Q: What chemical problem does this site pose?

A: The target, an ATP/GTP-binding protein from Actinomadura or perhaps one domain of it, presents strands and loops rich in nonpolar side chains. A helical minibinder has to cover that uneven surface while accommodating its exposed backbone groups. All structures and binding changes here are computed predictions, not observations.

Q: The target sequence is: MVHTAPSGKTYVSVRTSFWVDGFKTVSTPPASVPGQSVTATASPAYVTWALGDPTNPQMTCQDGGSQSGDSCNYTYKKSSVGVPGGSYQVTATITWNIHWTCVGNDCDQAAGDLPAMTMASAPTPLVVGEIQAGSRQ

The binder starts as: NKKLKKKMKKFLKKYKKYYEEAQKEGIEIDEEGAEEMIEEMKEELGGEDEEEKEEIKIFIEQIKDFLKNYKNYFELYIYLQLLLKLV

Folding the sequences together gives this model.
């Protein structure tokens, strides 16, 4: 699930925080056959944000972000007024690195990696307005 | 045992493909759909002697236990990849 602060609506030139649910380690229970047992751990690596802003359509944050926005924020440069429906559609895509270990006499290797995996969030609307207080942007 | 592993791999590839297509289409496969595939697997594997039947039972039960407890599709996909690696 995608979150922003301000929520639902922000403004050009306003620093907006971005964060996601689910930026956490995922582990499987053992998968076993006679002679070997394998477990895997998916470690979250980064989040790629589709921002909607044509000036900077995406950004990558090296963690899941937070409400404070210290590690994951963006300041929009273009309002969403011209977009059909009046809002950008924001998505977050988490990338995990997958590492497995094997125990047992029949293991060909003791450990290894699977290809990285991604999961994209559902689109979340964000209205980006303009501040009218005497500024031309 | 090699023969049994080959049958397990064939079924796991079918199951993995089924979940891959559902994910691509945005379709959720519910608990009932997963159980139908497990019942089909029981019929196809069968087992020829008591040792093979017991191995099949243990294999199927770990899959059933996982399917009851996984929290998201992501966990399921990784688990299926691990099973395929084993067989």

Take I78→S first. In the binder's fourth helix, I78 rests against target T28, I98 and M117. Is this mutant worse at binding than the parent sequence?

A: Yes, it is predicted to be worse. It has no reliable docked structure, and small, polar serine probably cannot cover that nonpolar patch.

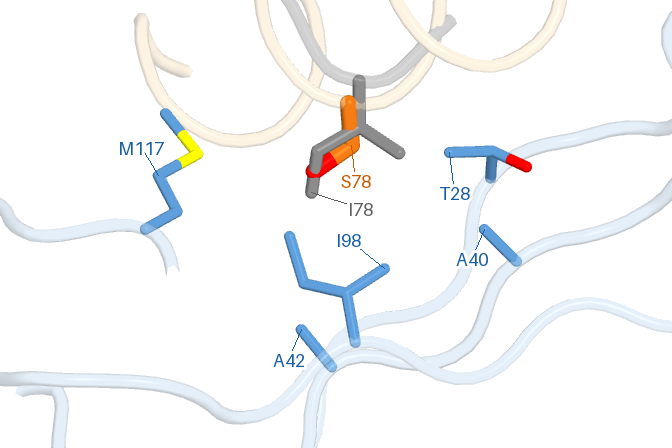
I78→S near target T28, I98 and M117, with the old side chain gray, the new one orange and target residues blue. The close-ups each come from a single predicted structure, whose polar contacts are dashed; only those that persist from model to model count as bonds in the text.

Q: Binder K5, in the first helix, has no lasting target contact, while Q62, in the third, hydrogen-bonds to the backbone of target S32. Would K5→R + Q62→R be a step backward?

A: Yes, predicted binding worsens, and the binder's placement becomes uncertain. Arginine may be too long for that hydrogen bond, though the substitutions cannot be judged separately.

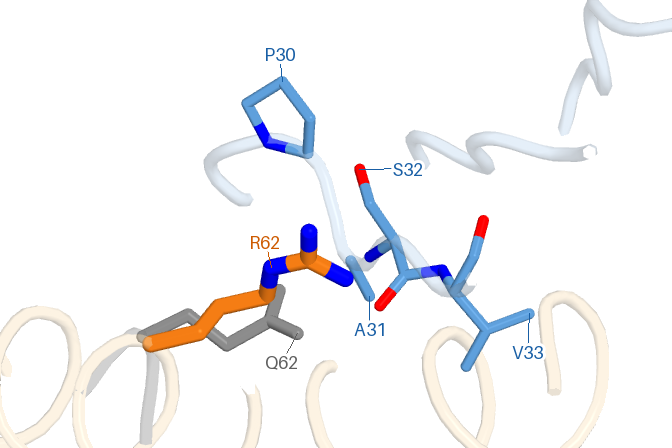
Q62→R, laid onto the parent's pose, near target A31, S32 and V33.

Q: Y79, in the binder's fourth helix, lies against target P29 and A31. With Y79→F, is binding tightened or loosened?

A: Loosened, by the look of the prediction, which offers no trustworthy pose. Only the hydroxyl is removed, so it may matter, although the starting contacts do not show why.

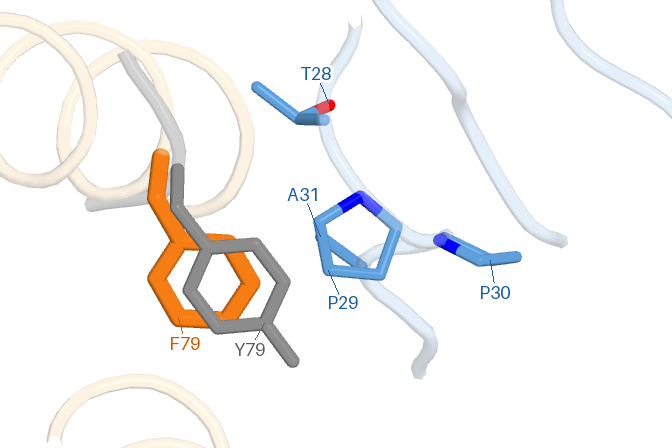
Y79→F near target P29, P30 and A31.

Q: In the binder's third helix, E55 touches target P34, and Q62 bonds to the S32 backbone. Weaker or stronger with E55→D + Q62→S?

A: Weaker, as modelled, with no dependable arrangement of the complex. Both side chains become shorter and may fall short of their partners, but either could be responsible.

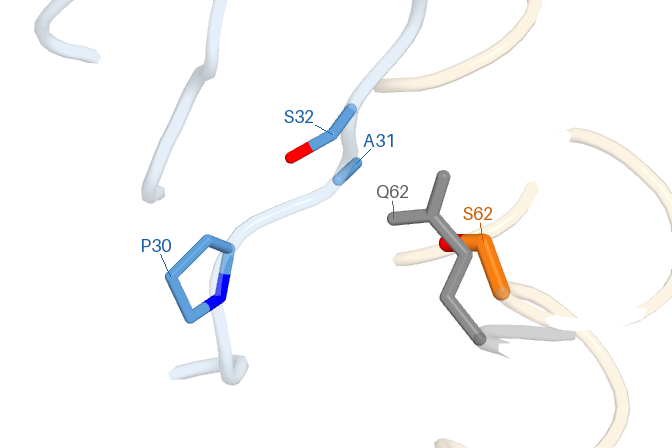
Q62→S near target P30, A31 and S32.

Q: L83, in the binder's fourth helix, leans on target A31. Is L83→G worse at binding than the parent sequence?

A: Yes, it is expected to be worse, and its docking is unresolved. Glycine removes the side chain and tends to destabilize helices, either of which could explain this.

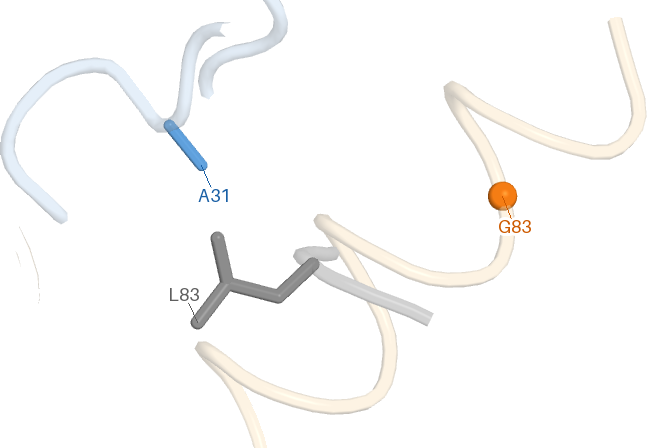
L83→G, laid onto the parent's pose, near target A31.

Q: Would Y79→A, replacing the binder's ring beside target P29 and A31, be a step backward?

A: Yes, computed binding worsens, with no settled pose. Alanine suits a helix, so the likelier cost is losing tyrosine's ring and hydroxyl.

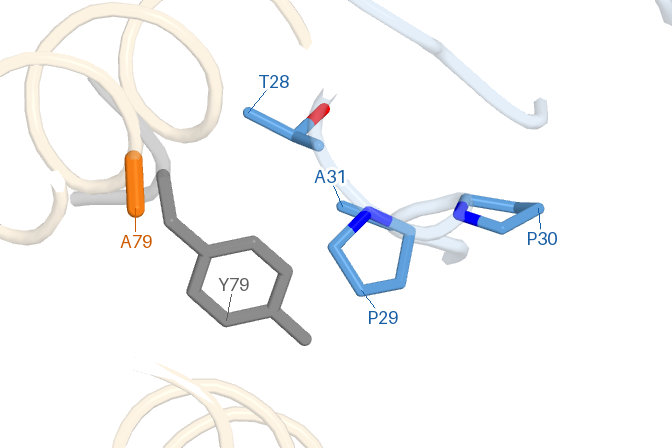
Y79→A near target P29, P30 and A31.

Q: And with Y79→V, at that same contact with target P29 and A31, is binding tightened or loosened?

A: Loosened, going by the prediction, and the placement is unreliable. Since phenylalanine, alanine and valine all fall short, nonpolar character alone seems insufficient here.

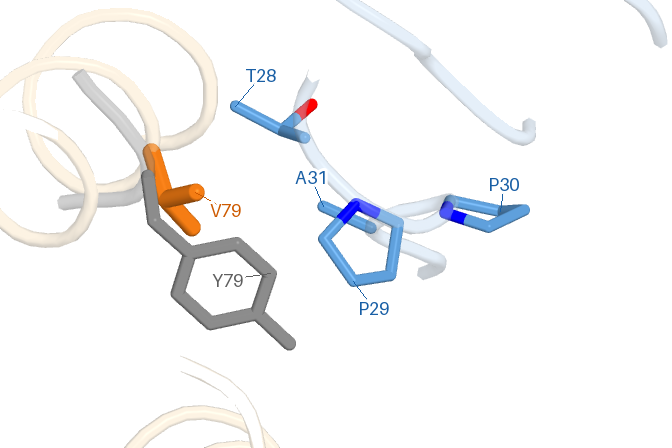
Y79→V near target P29, P30 and A31.

Q: F74, in the binder's fourth helix, sits among target V26, A42, W96, M117 and M119. Weaker or stronger with F74→L?

A: Stronger, by a large predicted margin, and this mutant becomes the parent sequence. Leucine keeps those partners except A42, while binder I78 loses M117. Lost contacts do not explain a gain, but a smaller, more flexible nonpolar side chain may seat better than the rigid ring.

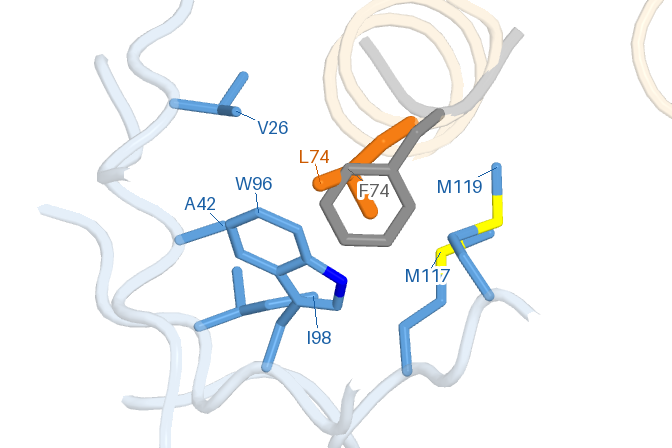
F74→L among target V26, A42, W96, M117 and M119.

Q: Y77, on the same binder helix, contacts target M117. Is Y77→M worse at binding than the new parent sequence?

A: No, it is predicted to be better, and it is carried forward. Methionine only grazes M117, but binder I78 regains that residue and binder Q81 meets target L114. Removing the ring perhaps lets its neighbors settle closer.

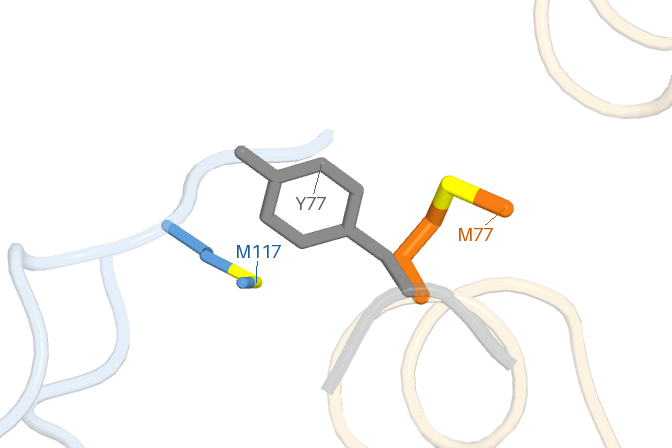
Y77→M beside target M117.

Q: E75, also in the binder's fourth helix, now rests against target T28. Would E75→F be a step backward?

A: Yes, modelled binding worsens greatly. Phenylalanine touches target V26 instead, while binder L74 loses V26 and binder Q62 no longer nestles against S32. The ring may crowd its neighbor and shift the interface.

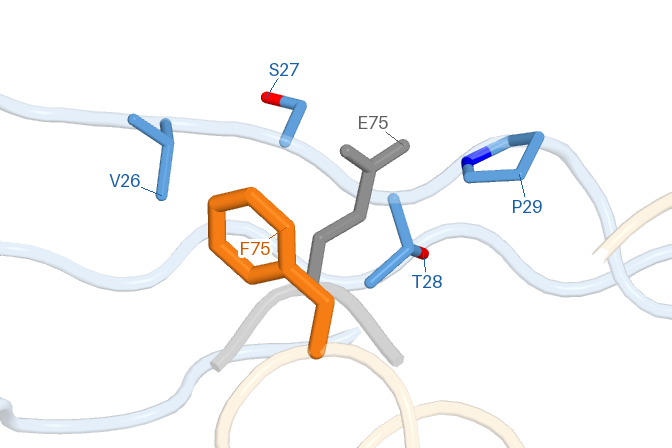
E75→F near target V26, S27 and T28.

Q: V87, the binder's terminal residue, just brushes target V33. With V87→L, is binding tightened or loosened?

A: Seemingly neither, in the prediction, so the parent sequence stays. Leucine makes no persistent contact, suggesting that this tip contributes little.

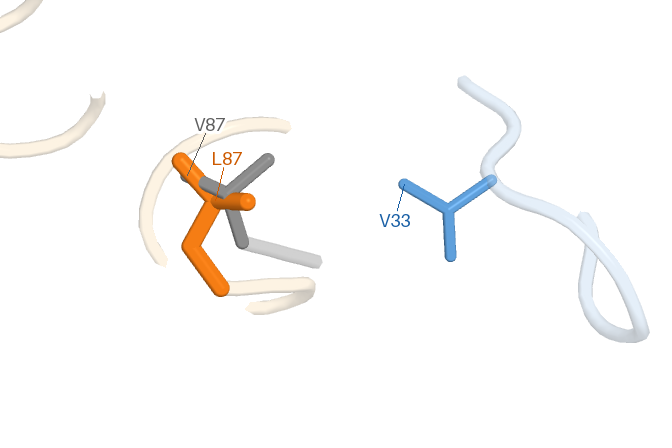
V87→L near target V33.

Q: Binder Q62 lies against target S32 and hydrogen-bonds to its backbone. Weaker or stronger with Q62→Y?

A: Much weaker, as computed, with no credible pose. This time the position changes alone. Glutamine's length and amide probably suit that backbone, which is also consistent with the mutants containing arginine and serine here.

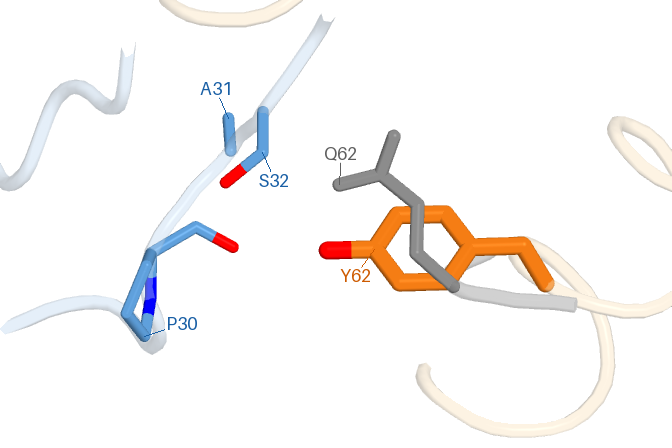
Q62→Y near target P30, A31 and S32.

Q: Binder L74 currently touches target V26, W96 and M117. Is L74→A worse at binding than the parent sequence?

A: Yes, the prediction is worse. Alanine touches only target M119, and binder I78 picks up V26. With leucine ahead of both phenylalanine and alanine, the patch seems to prefer an intermediate size.

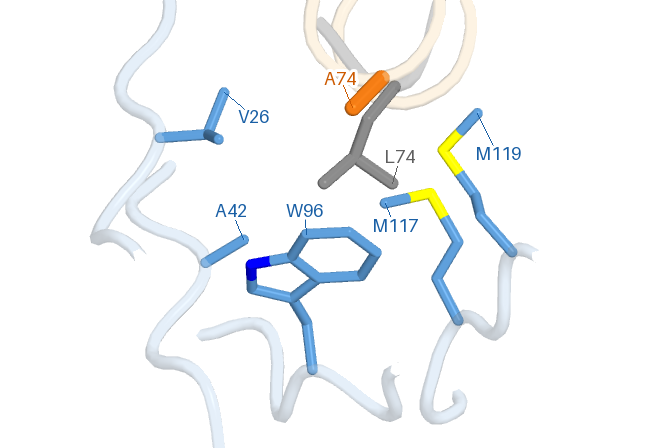
L74→A near target V26, W96, M117 and M119.

Q: L82, in the binder's fourth helix, nestles among target T28, A31, V38, T39 and A40. Would L82→S be a step backward?

A: Yes, binding is expected to worsen. Serine merely skims target A31, V38, A40 and L114, probably leaving unfilled the space that leucine occupies.

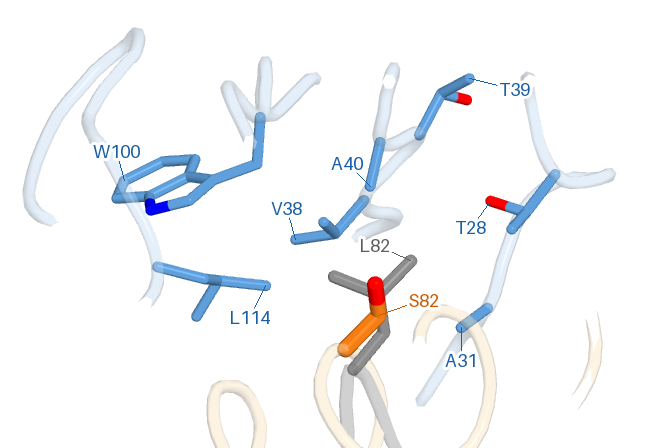
L82→S near target T28, A31, V38, T39 and A40.

Q: Binder Y15, in the first helix, and I29, in a loop, have no regular target contact. With Y15→F + I29→Y, is binding tightened or loosened?

A: Seemingly neither, as modelled, and the pair is not kept. Neither new residue engages the target, which may explain it. Binder Q62 loses its close fit against S32 at no evident cost.

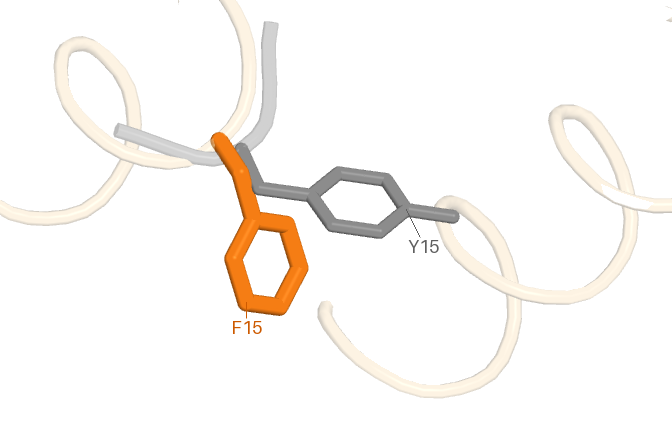
Y15→F, with no target residue close enough to be drawn.

Q: Q23, in the binder's first helix, grazes target M119, and Y79 now lies along target T28, P29 and A31. Weaker or stronger with Q23→H + Y79→I?

A: Far weaker in the prediction, with no convincing docked structure. The earlier mutants make the loss of tyrosine the likelier cause, but histidine could contribute.

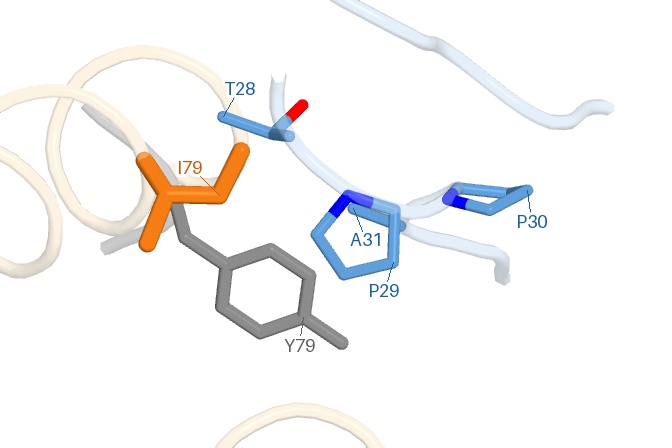
Y79→I, laid onto the parent's pose, near target T28, P29 and A31.

Q: A22, in the binder's first helix, makes no sustained target contact, while Q81, in the fourth, touches target L114. Is A22→K + Q81→S worse at binding than the parent sequence?

A: No, it is predicted to be about equivalent, and the parent sequence stands. Lysine stays clear of the target, and serine lightly brushes L114 and M117. Glutamine's contact seems dispensable, at least in this pairing.

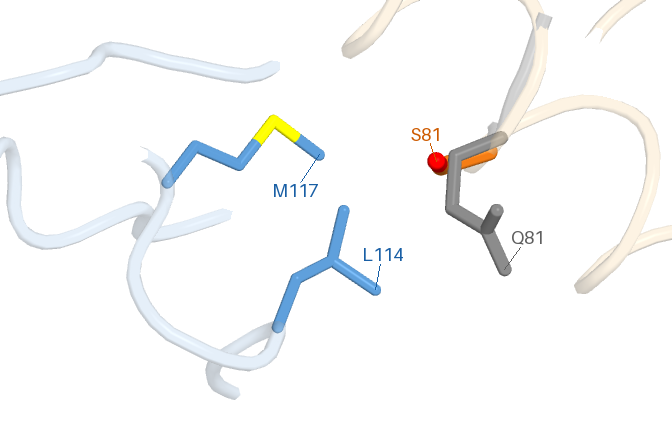
Q81→S near target L114 and M117.

Q: Binder I58, in the third helix, and L80, in the fourth, both lack stable target contacts. Would I58→K + L80→F be a step backward?

A: No, a predicted step forward, and both join the parent sequence. Neither engages the target, yet binder F59 gains target V33 and binder Y79 hydrogen-bonds to the P30 backbone, while Q62 fits less closely against S32. The helices may sit slightly differently, though neither substitution can be credited alone. That new bond also suggests a role for tyrosine's hydroxyl.

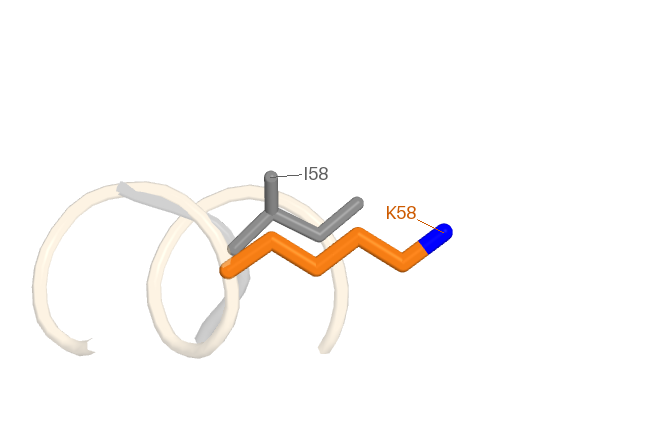
I58→K, with no target residue close enough to be drawn.

Q: L86, near the end of the binder's fourth helix, contacts target A31, S32, V33, Q36 and V38. With L86→S, is binding tightened or loosened?

A: Greatly loosened, by the look of the prediction. Serine keeps only V33 and Q36, adding a hydrogen bond from its backbone to Q36. Elsewhere, binder K5 forms a salt bridge with target D106, Q62 closes on S32 and L74 reaches M119, but E75 loses T28, Q81 loses L114 and Y79 loses its P30 bond. The gains apparently cannot replace leucine's nonpolar bulk.

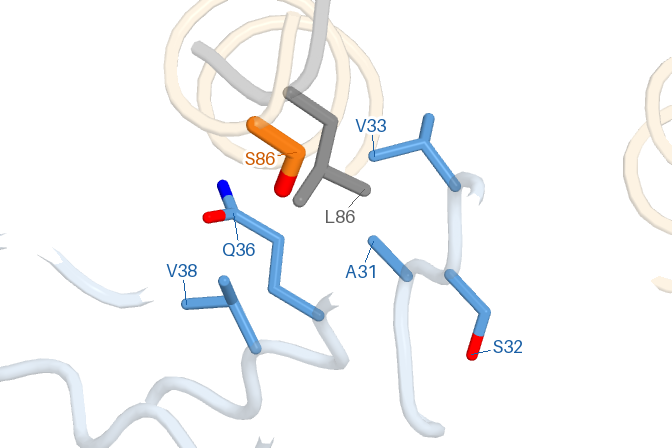
L86→S near target A31, S32, V33, Q36 and V38.

Q: Which design is best overall?

A: The one carrying I58→K + F74→L + Y77→M + L80→F. It has a confidently modelled interface and is predicted to bind far better than the start.

Its sequence is: NKKLKKKMKKFLKKYKKYYEEAQKEGIEIDEEGAEEMIEEMKEELGGEDEEEKEEIKKFIEQIKDFLKNYKNYLELMIYFQLLLKLV

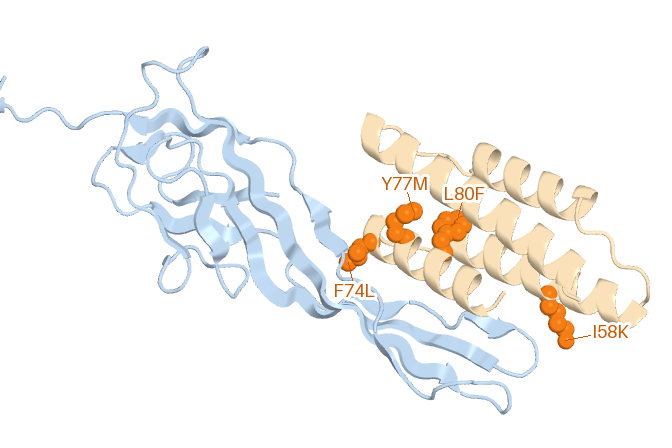
The final complex, with the target pale blue, the binder pale orange and side chains that differ from the start as orange spheres.

Q: What does this target want from a binder?

A: The predictions favor a largely nonpolar face on the binder's fourth helix, with side chains sized to fit. That means leucine at 74 against target V26, W96 and M117, isoleucine at 78 against T28 and I98, and leucines at 82, 83 and 86 around A31 and its surroundings. Beside target M117, methionine is favored over tyrosine at 77.

They also favor polar groups that reach the target's backbone, with binder Q62 bonding to S32 and Y79 bonding to P30 while covering P29. Binder K58 and F80 appear to help indirectly, as a pair, and positions 81 and 87 seem more tolerant.

They disfavor serine at 78, 82 or 86, glycine at 83, alanine at 74, phenylalanine at 74 or 75, and every replacement tried for Q62 or Y79.